# Interface edits in a nanobody directed at a STAS/SEC14 domain protein

The target was a STAS/SEC14 domain-containing protein from Alphaproteobacteria, and the sequence used may represent a single domain of it. The site comprised parts of its helices and strands, together with adjoining loops.

Target sequence: MPGLSMSLLASQDGRIAHVRLFGDNGFEASAINAETISDYVASRRFGALIIDWSECSMLQTAPQFDAVAARFAARLSPTTRFIVLHRPDQFGHALFLTRALHRAGFPARAFQSEAECLLWLASQDTSPQQTG

Starting binder, a 120-residue nanobody: QLQLVESGGGLVQPGGSLRLSCEASGFTVSDYSMGWYRQAPGKQRELVAYINILGTLYYADSVKGRFTISRDNAKNTVYLQMNSLRPEDTAIYYCAKRDFDEWSWEKIYWGKGTPVTVSS

Computed backbone of the complex, before any changes:
Amino acid sequence: MPGLSMSLLASQDGRIAHVRLFGDNGFEASAINAETISDYVASRRFGALIIDWSECSMLQTAPQFDAVAARFAARLSPTTRFIVLHRPDQFGHALFLTRALHRAGFPARAFQSEAECLLWLASQDTSPQQTG
Amino acid sequence: QLQLVESGGGLVQPGGSLRLSCEASGFTVSDYSMGWYRQAPGKQRELVAYINILGTLYYADSVKGRFTISRDNAKNTVYLQMNSLRPEDTAIYYCAKRDFDEWSWEKIYWGKGTPVTVSS
Repeated sequence: MPGLSMSLLASQDGRIAHVRLFGDNGFEASAINAETISDYVASRRFGALIIDWSECSMLQTAPQFDAVAARFAARLSPTTRFIVLHRPDQFGHALFLTRALHRAGFPARAFQSEAECLLWLASQDTSPQQTG
Repeated sequence: QLQLVESGGGLVQPGGSLRLSCEASGFTVSDYSMGWYRQAPGKQRELVAYINILGTLYYADSVKGRFTISRDNAKNTVYLQMNSLRPEDTAIYYCAKRDFDEWSWEKIYWGKGTPVTVSS
């Protein structure tokens, strides 16, 4: 993708960040991207974040995912909820990132289908919206 | 059988210090993210500090620079050193084990709590 490695989107209600990555997602790019994603999430006070790998290639090794997760941990509250949306051929990388995010103190889950992800998220948001 | 037993709470004057301890049994504290939460009367329970599996620390903005979380793996114990205490730190403090769960995000196991009162 010329000049852009990610799209910074949000759910319609503004509560969930949806970041789609493009191109070759190696360690250097993902470390820089983690800072940009963290600033986006924090500035908009998103409680949940979808990292969408549908349009990118994964070049990180397993140990590099812990370093990426640590970059998020330096900037984001541990209450931030991560979703990894990935293609079937990216299952191994999704497992590595999810486990690295758990080790870094974040709730994290992976999906291979955007439709399934959105349905699951809606089921988690059915709790009463009570304000004091 | 999993247990978290907090101790070290009490009454202290503003500017004072307390050290909270959380002794765990039934699991190894270094295998999990461990945290301290607090709940003041009429308020929701809030995360104060935690230490993740990698040893990375987190602090709520309201306690940064005053509180320190640590763990002693040999004693299977997590500590919260609270310095420069203020009246707004008055709360019941809970030790928590955070276990991450692909089905429901996470499962949090709570201790019974130890009360801290900061008052003149």

All structures were computed, and the binding outcomes were predicted from them rather than measured. Residues were numbered sequentially along each chain, not by an antibody scheme. Each variant was made from the best design so far, termed the current lead, and compared with it.

## 1. p.Tyr58Trp

Binder Tyr58, in CDR2, lay against target Ser77 and Pro78. In the prediction, p.Tyr58Trp appeared beneficial to binding, and the variant became the current lead. Tryptophan kept the same partners, and its broader ring probably covered the proline more fully.

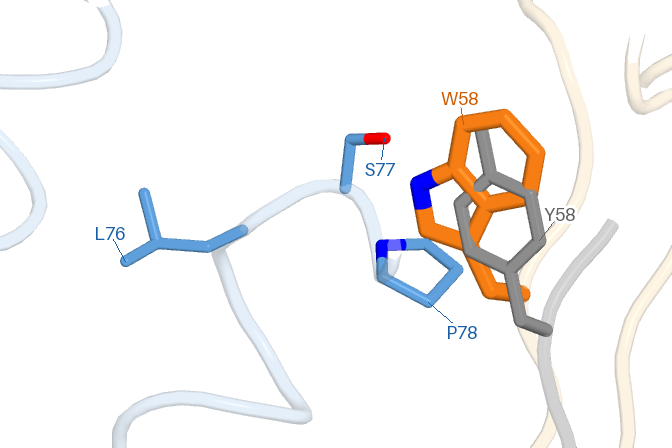
The p.Tyr58Trp edit beside target Ser77 and Pro78, with the old side chain gray, the new one orange and target residues blue. Dashes in these pictures mark polar contacts in a single prediction; the text counts only contacts that most of the models share.

## 2. p.Leu54Val/p.Glu102Asp

Leu54 in CDR2 rested on target Ala104, while Glu102 in CDR3 grazed target Arg109. Predicted binding after both edits was on par with that of the current lead, which was retained. Val54 had no stable contact, whereas Asp102 formed a salt bridge with target Arg99. The effects may have cancelled, or both may have been small.

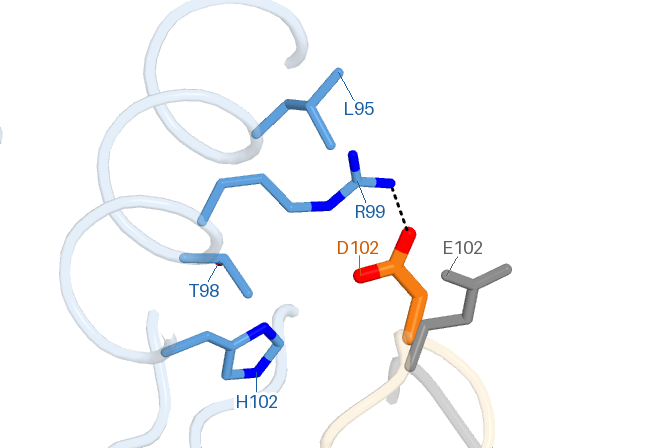
The p.Glu102Asp edit near target Arg99 and His102.

## 3. p.Leu54Thr

Binder Leu54, the neighbor of target Ala104, was replaced by the smaller, polar threonine. All told, the variant was predicted to bind no differently, and it was not kept. Thr54 made no lasting contact, although binder Arg98 gained packing against target Pro78. The leucine contact seemed dispensable here.

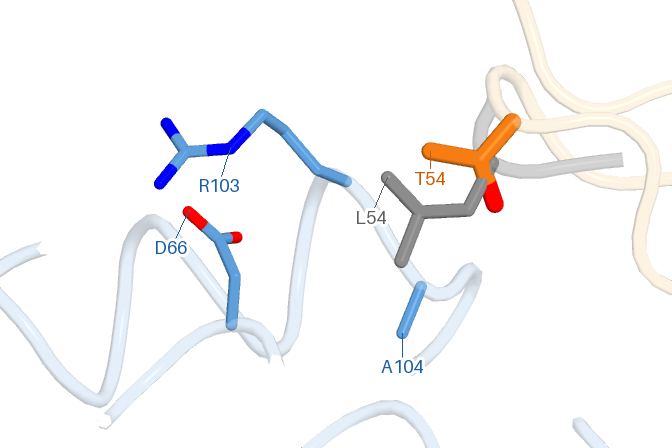
The p.Leu54Thr edit near target Asp66, Arg103 and Ala104.

## 4. p.Trp58His

Binder Trp58, which covered target Ser77 and Pro78, became histidine. Predicted affinity went down, so tryptophan stayed. His58 reached the same residues, suggesting, as the comparison with tyrosine had, that this loop suited a large, mostly nonpolar ring.

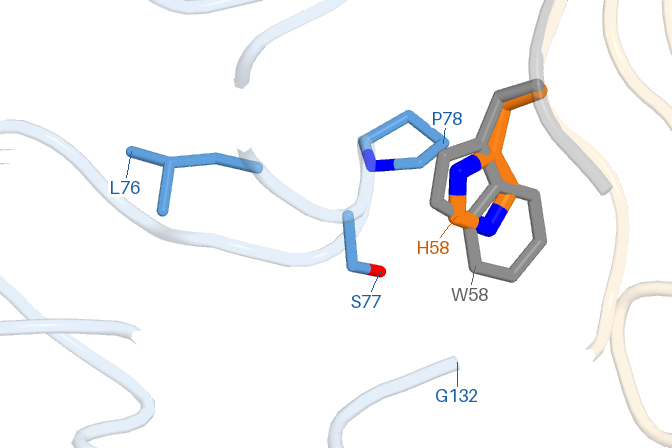
The p.Trp58His edit beside target Ser77 and Pro78.

## 5. p.Arg98His/p.Asp101Ile

In CDR3, Arg98 hydrogen-bonded to the backbone of target Pro78 and Gly105, and Asp101 brushed target His102 and Ala108. The edited binder was a comparable hit to the current lead in the model and was set aside. His98 had no steady partner, and Ile101 remained peripheral. The contacts did not explain why losing the hydrogen bonds cost so little.

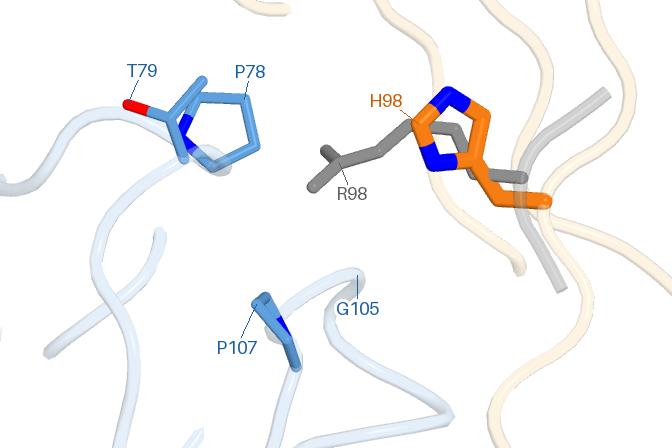
The p.Arg98His edit near target Pro78 and Gly105.

## 6. p.Ser33Trp/p.Leu54Ile

Ser33 in CDR1 lightly touched target His102, Arg103 and Gly105, and binder Leu54 met target Ala104. Our model estimated that the edits greatly diminished binding, and they were dropped. The binder could not be placed reliably. Since other replacements at position 54 had been tolerated, crowding by the bulky Trp33 was a plausible but untested cause.

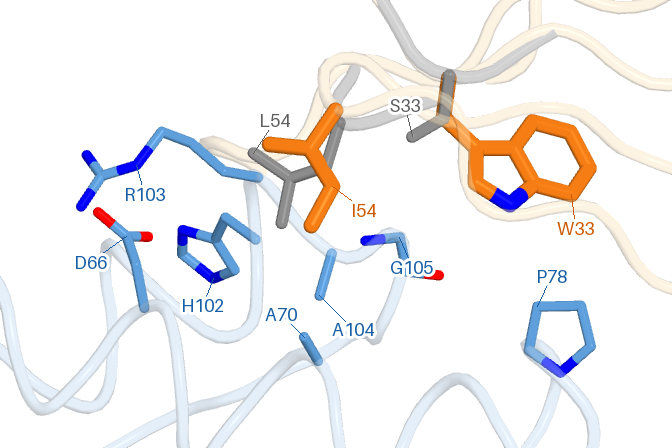
The p.Ser33Trp/p.Leu54Ile variant laid onto the earlier design's pose, near target His102, Arg103, Ala104 and Gly105.

## 7. p.Arg98Tyr/p.Phe100Leu

Binder Arg98 bonded to the target backbone, while Phe100, also in CDR3, lay across target His102, Gly105, Phe106 and Pro107. The pair of edits appeared strongly detrimental to predicted binding and was discarded. No trustworthy arrangement of the complex emerged. Loss of the flat ring at 100, a poor fit of tyrosine at 98, or both could have been responsible.

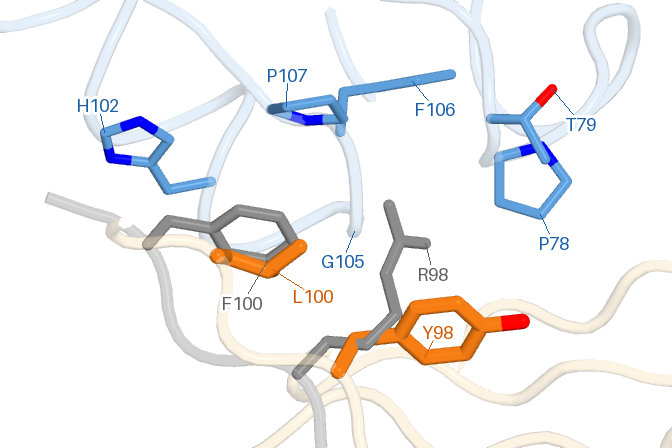
The p.Arg98Tyr/p.Phe100Leu edits near target Pro78, His102, Phe106 and Pro107.

## 8. p.Asn52Ala/p.Leu54Thr

In CDR2, Asn52 and Leu54 both contacted target Ala104, with Asn52 also hydrogen-bonding to its backbone. Computed binding after the edits was better than that of the current lead, and both were carried forward. Ala52 still touched target Ala104, while Thr54 packed against target Arg103 and formed a main-chain hydrogen bond with it. Because p.Leu54Thr alone had been neutral, the gain seemed to require Ala52, whose small size may have let the loop settle closer.

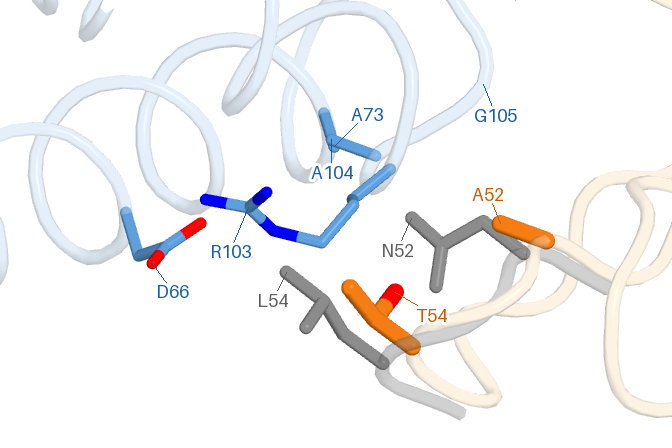
The p.Asn52Ala/p.Leu54Thr edits beside target Arg103 and Ala104.

## 9. p.Arg98Phe/p.Asp101Met

Binder Arg98 now bonded to the backbone of target Pro78, and binder Asp101 had a backbone hydrogen bond to target His102. Overall, the variant was predicted to bind much more weakly and was rejected. Neither new residue held a contact, the binder shifted, and its Glu106 met target Pro107. Earlier edits at both positions had been tolerated, so a poor fit of these particular side chains was likelier than a strict need for the bonds.

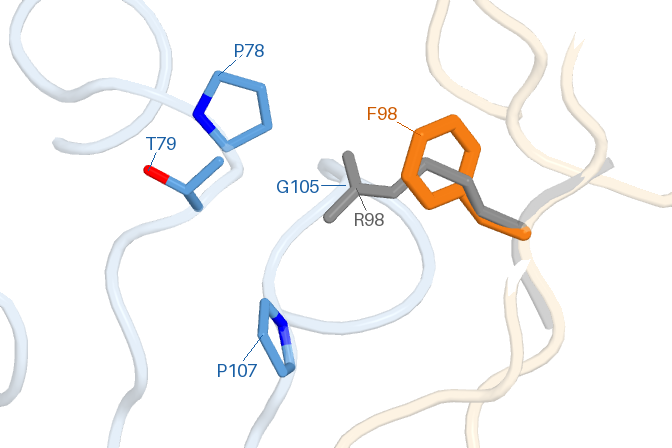
The p.Arg98Phe edit near target Pro78, Gly105 and Pro107.

## 10. p.Asp101Glu/p.Glu102Gln

Binder Asp101 bonded to target His102, while binder Glu102 skimmed a patch that included target Leu95, Thr98 and Arg109. Predicted affinity stayed flat after the edits, and the current lead stood. Glu101 lost its contact, and Gln102 gained a backbone hydrogen bond to target Arg109, possibly an even exchange.

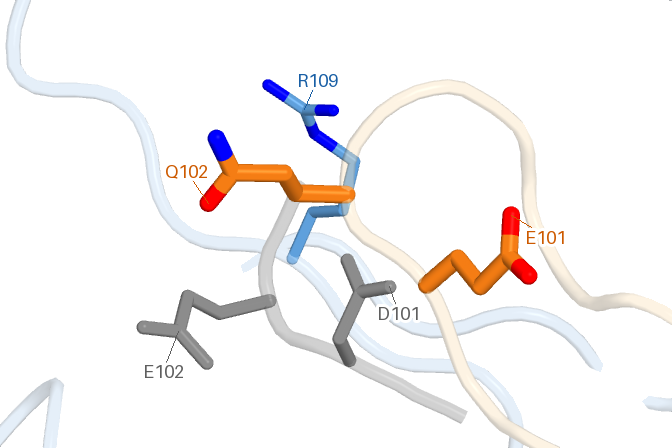
The p.Asp101Glu/p.Glu102Gln edits near target Arg109, with the old binder laid onto the new pose.

## 11. p.Phe100His/p.Trp103Glu

In CDR3, Phe100 covered target His102 and Gly105 through Pro107, and Trp103 made a backbone hydrogen bond to target Arg109. The variant was modelled as a hit comparable to the current lead and was not adopted. His100 packed only against target His102, but binder Glu103 and Asp101 gained backbone hydrogen bonds to target Gln124 and Arg109, respectively. These may have offset the reduced packing.

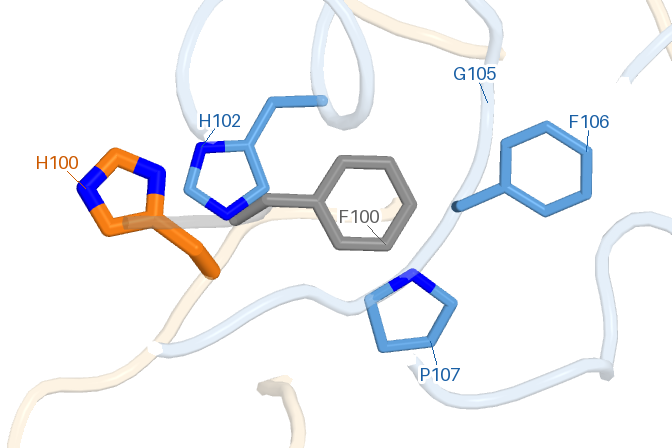
The p.Phe100His edit beside target His102, Gly105, Phe106 and Pro107.

## 12. p.Glu102Asp

Binder Glu102, in only glancing contact with target Arg109 and nearby residues, was shortened to aspartate. Our model estimated that this did not change binding, so glutamate remained. Asp102 formed a salt bridge with target Arg99 and a backbone hydrogen bond to target Arg109. The charge pair may have repaid little more than the cost of displacing water.

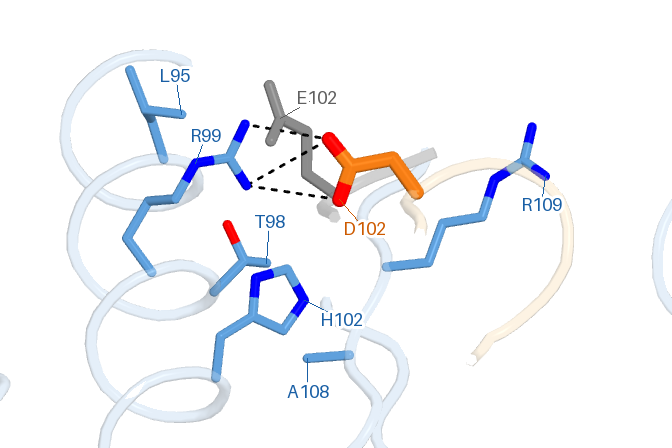
The p.Glu102Asp edit near target Arg99 and Arg109.

## 13. p.Tyr50Thr/p.Trp103Asp

Tyr50 in CDR2 lay against target Pro78 and Gly105 and hydrogen-bonded to the latter's backbone, while binder Trp103 bonded to target Arg109. The edits appeared highly beneficial to predicted binding, and the variant became the current lead. Thr50 kept its contact with target Pro78, against which binder Arg98 now also packed, and Asp103 made a backbone hydrogen bond to target Gln124. Removing two bulky rings may have allowed a closer fit, but neither edit was tested alone.

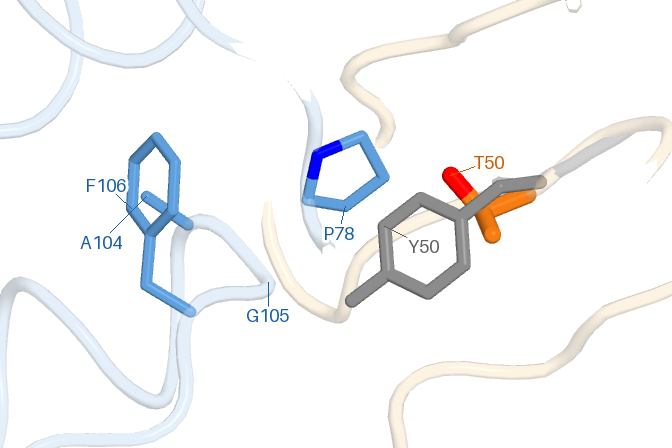
The p.Tyr50Thr edit near target Pro78 and Gly105.

## 14. p.Thr50Arg/p.Thr54Ile

Binder Thr50 touched target Pro78, and binder Thr54 engaged target Arg103. Expected binding after the edits was far worse than that of the current lead, so both threonines stayed. Arg50 added hydrogen bonds to the backbone of target Ala104 and Gly105, Ile54 added packing against target Ala104, and binder Thr56 reached target Ala73. These gains did not explain the result, although burying a long, charged side chain could have been costly.

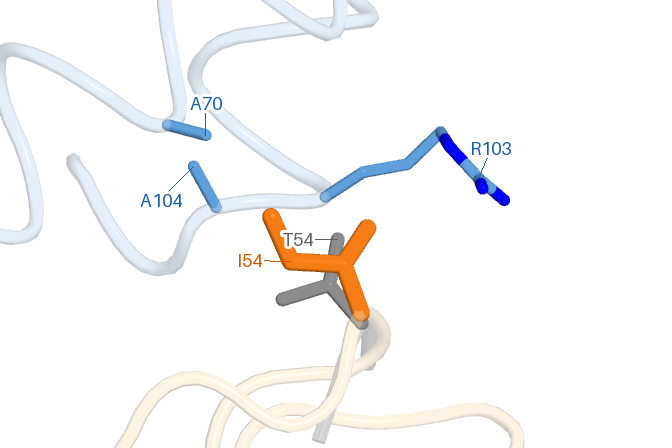
The p.Thr54Ile edit near target Ala70, Arg103 and Ala104.

## 15. p.Ile53Gln/p.Phe100Gly

Ile53 in CDR2 held target Arg103 through packing and a main-chain hydrogen bond, and binder Phe100 covered the patch around target Phe106. Taken together, the edits were predicted to weaken binding greatly and were not kept. Gln53 preserved both interactions, but Gly100 merely grazed target His102. New contacts from binder Leu47, Asp103 and Glu106 evidently did not compensate. Loss of the ring was the likelier cause, though it was not isolated.

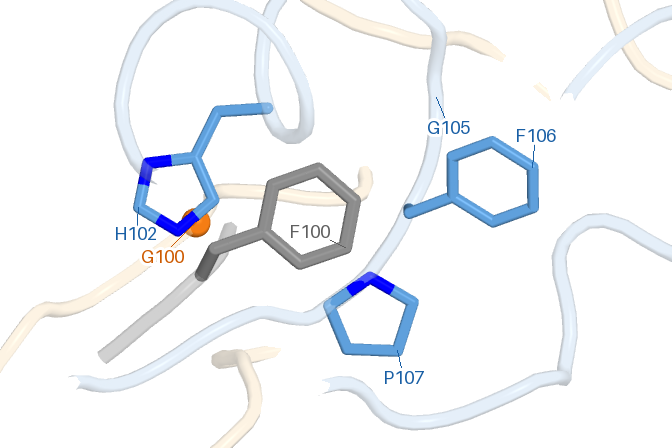
The p.Phe100Gly edit beside target His102, Gly105, Phe106 and Pro107.

## 16. p.Thr50Tyr/p.Thr54Leu

Binder Thr50 and Thr54, which contacted target Pro78 and Arg103 respectively, reverted to their starting identities. Predicted affinity fell sharply, and the current lead was retained. Tyr50 recovered its contacts with target Gly105, and Leu54 additionally reached target Asp66 and Ala104. Binder Arg98 stopped packing against target Pro78, while framework Leu47 began to. As binder Asp103 was still present, one or both threonines appeared to matter in their own right.

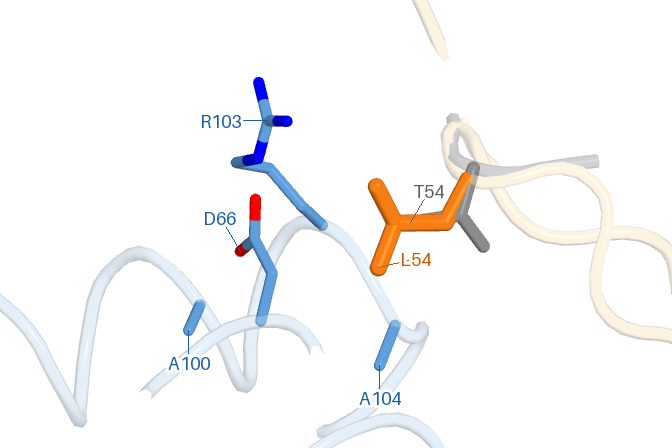
The p.Thr54Leu edit near target Asp66, Arg103 and Ala104.

## The resulting design and the preferences of the site

The best design was variant 13, which carried p.Tyr50Thr/p.Asn52Ala/p.Leu54Thr/p.Tyr58Trp/p.Trp103Asp. It was predicted to bind far better than the starting nanobody, and its interface was modelled with confidence.

Final sequence: QLQLVESGGGLVQPGGSLRLSCEASGFTVSDYSMGWYRQAPGKQRELVATIAITGTLWYADSVKGRFTISRDNAKNTVYLQMNSLRPEDTAIYYCAKRDFDEDSWEKIYWGKGTPVTVSS

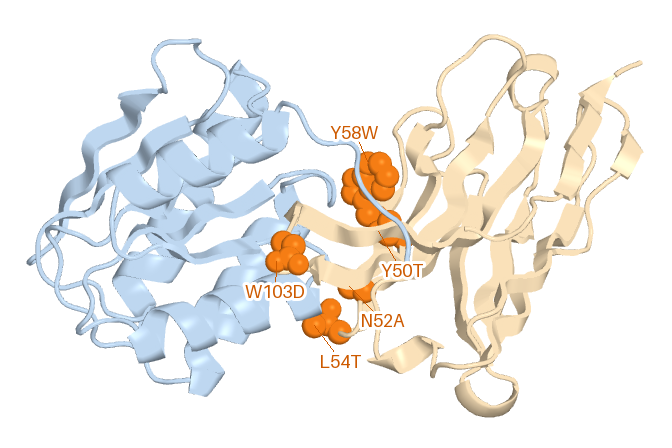
The whole final complex, with the target pale blue, the binder pale orange and side chains that differ from the start as orange spheres.

In CDR2, the predictions favored a large aromatic residue at position 58, over target Ser77 and Pro78. They also favored the compact combination of Thr50, Ala52 and Thr54, with the main chain at positions 53 and 54 bonded to target Arg103.

In CDR3, the favored design kept Arg98 against the backbone of target Pro78 and Gly105, and Phe100 across target His102 and Gly105 through Pro107. Histidine was tolerated at either position in paired edits. Binder Asp103 reached target Gln124, while positions 101 and 102 accepted several side chains without gain. Binder Trp105 lay against target Arg81 through Ile83, Pro107, Arg109 and Trp120, but was never varied.

Although the evidence came from paired edits, the predictions disfavored bulk at binder positions 33 and 50, tyrosine or phenylalanine at 98, and loss of the ring at 100. Close fit appeared to count for more at this site than additional hydrogen bonds or salt bridges.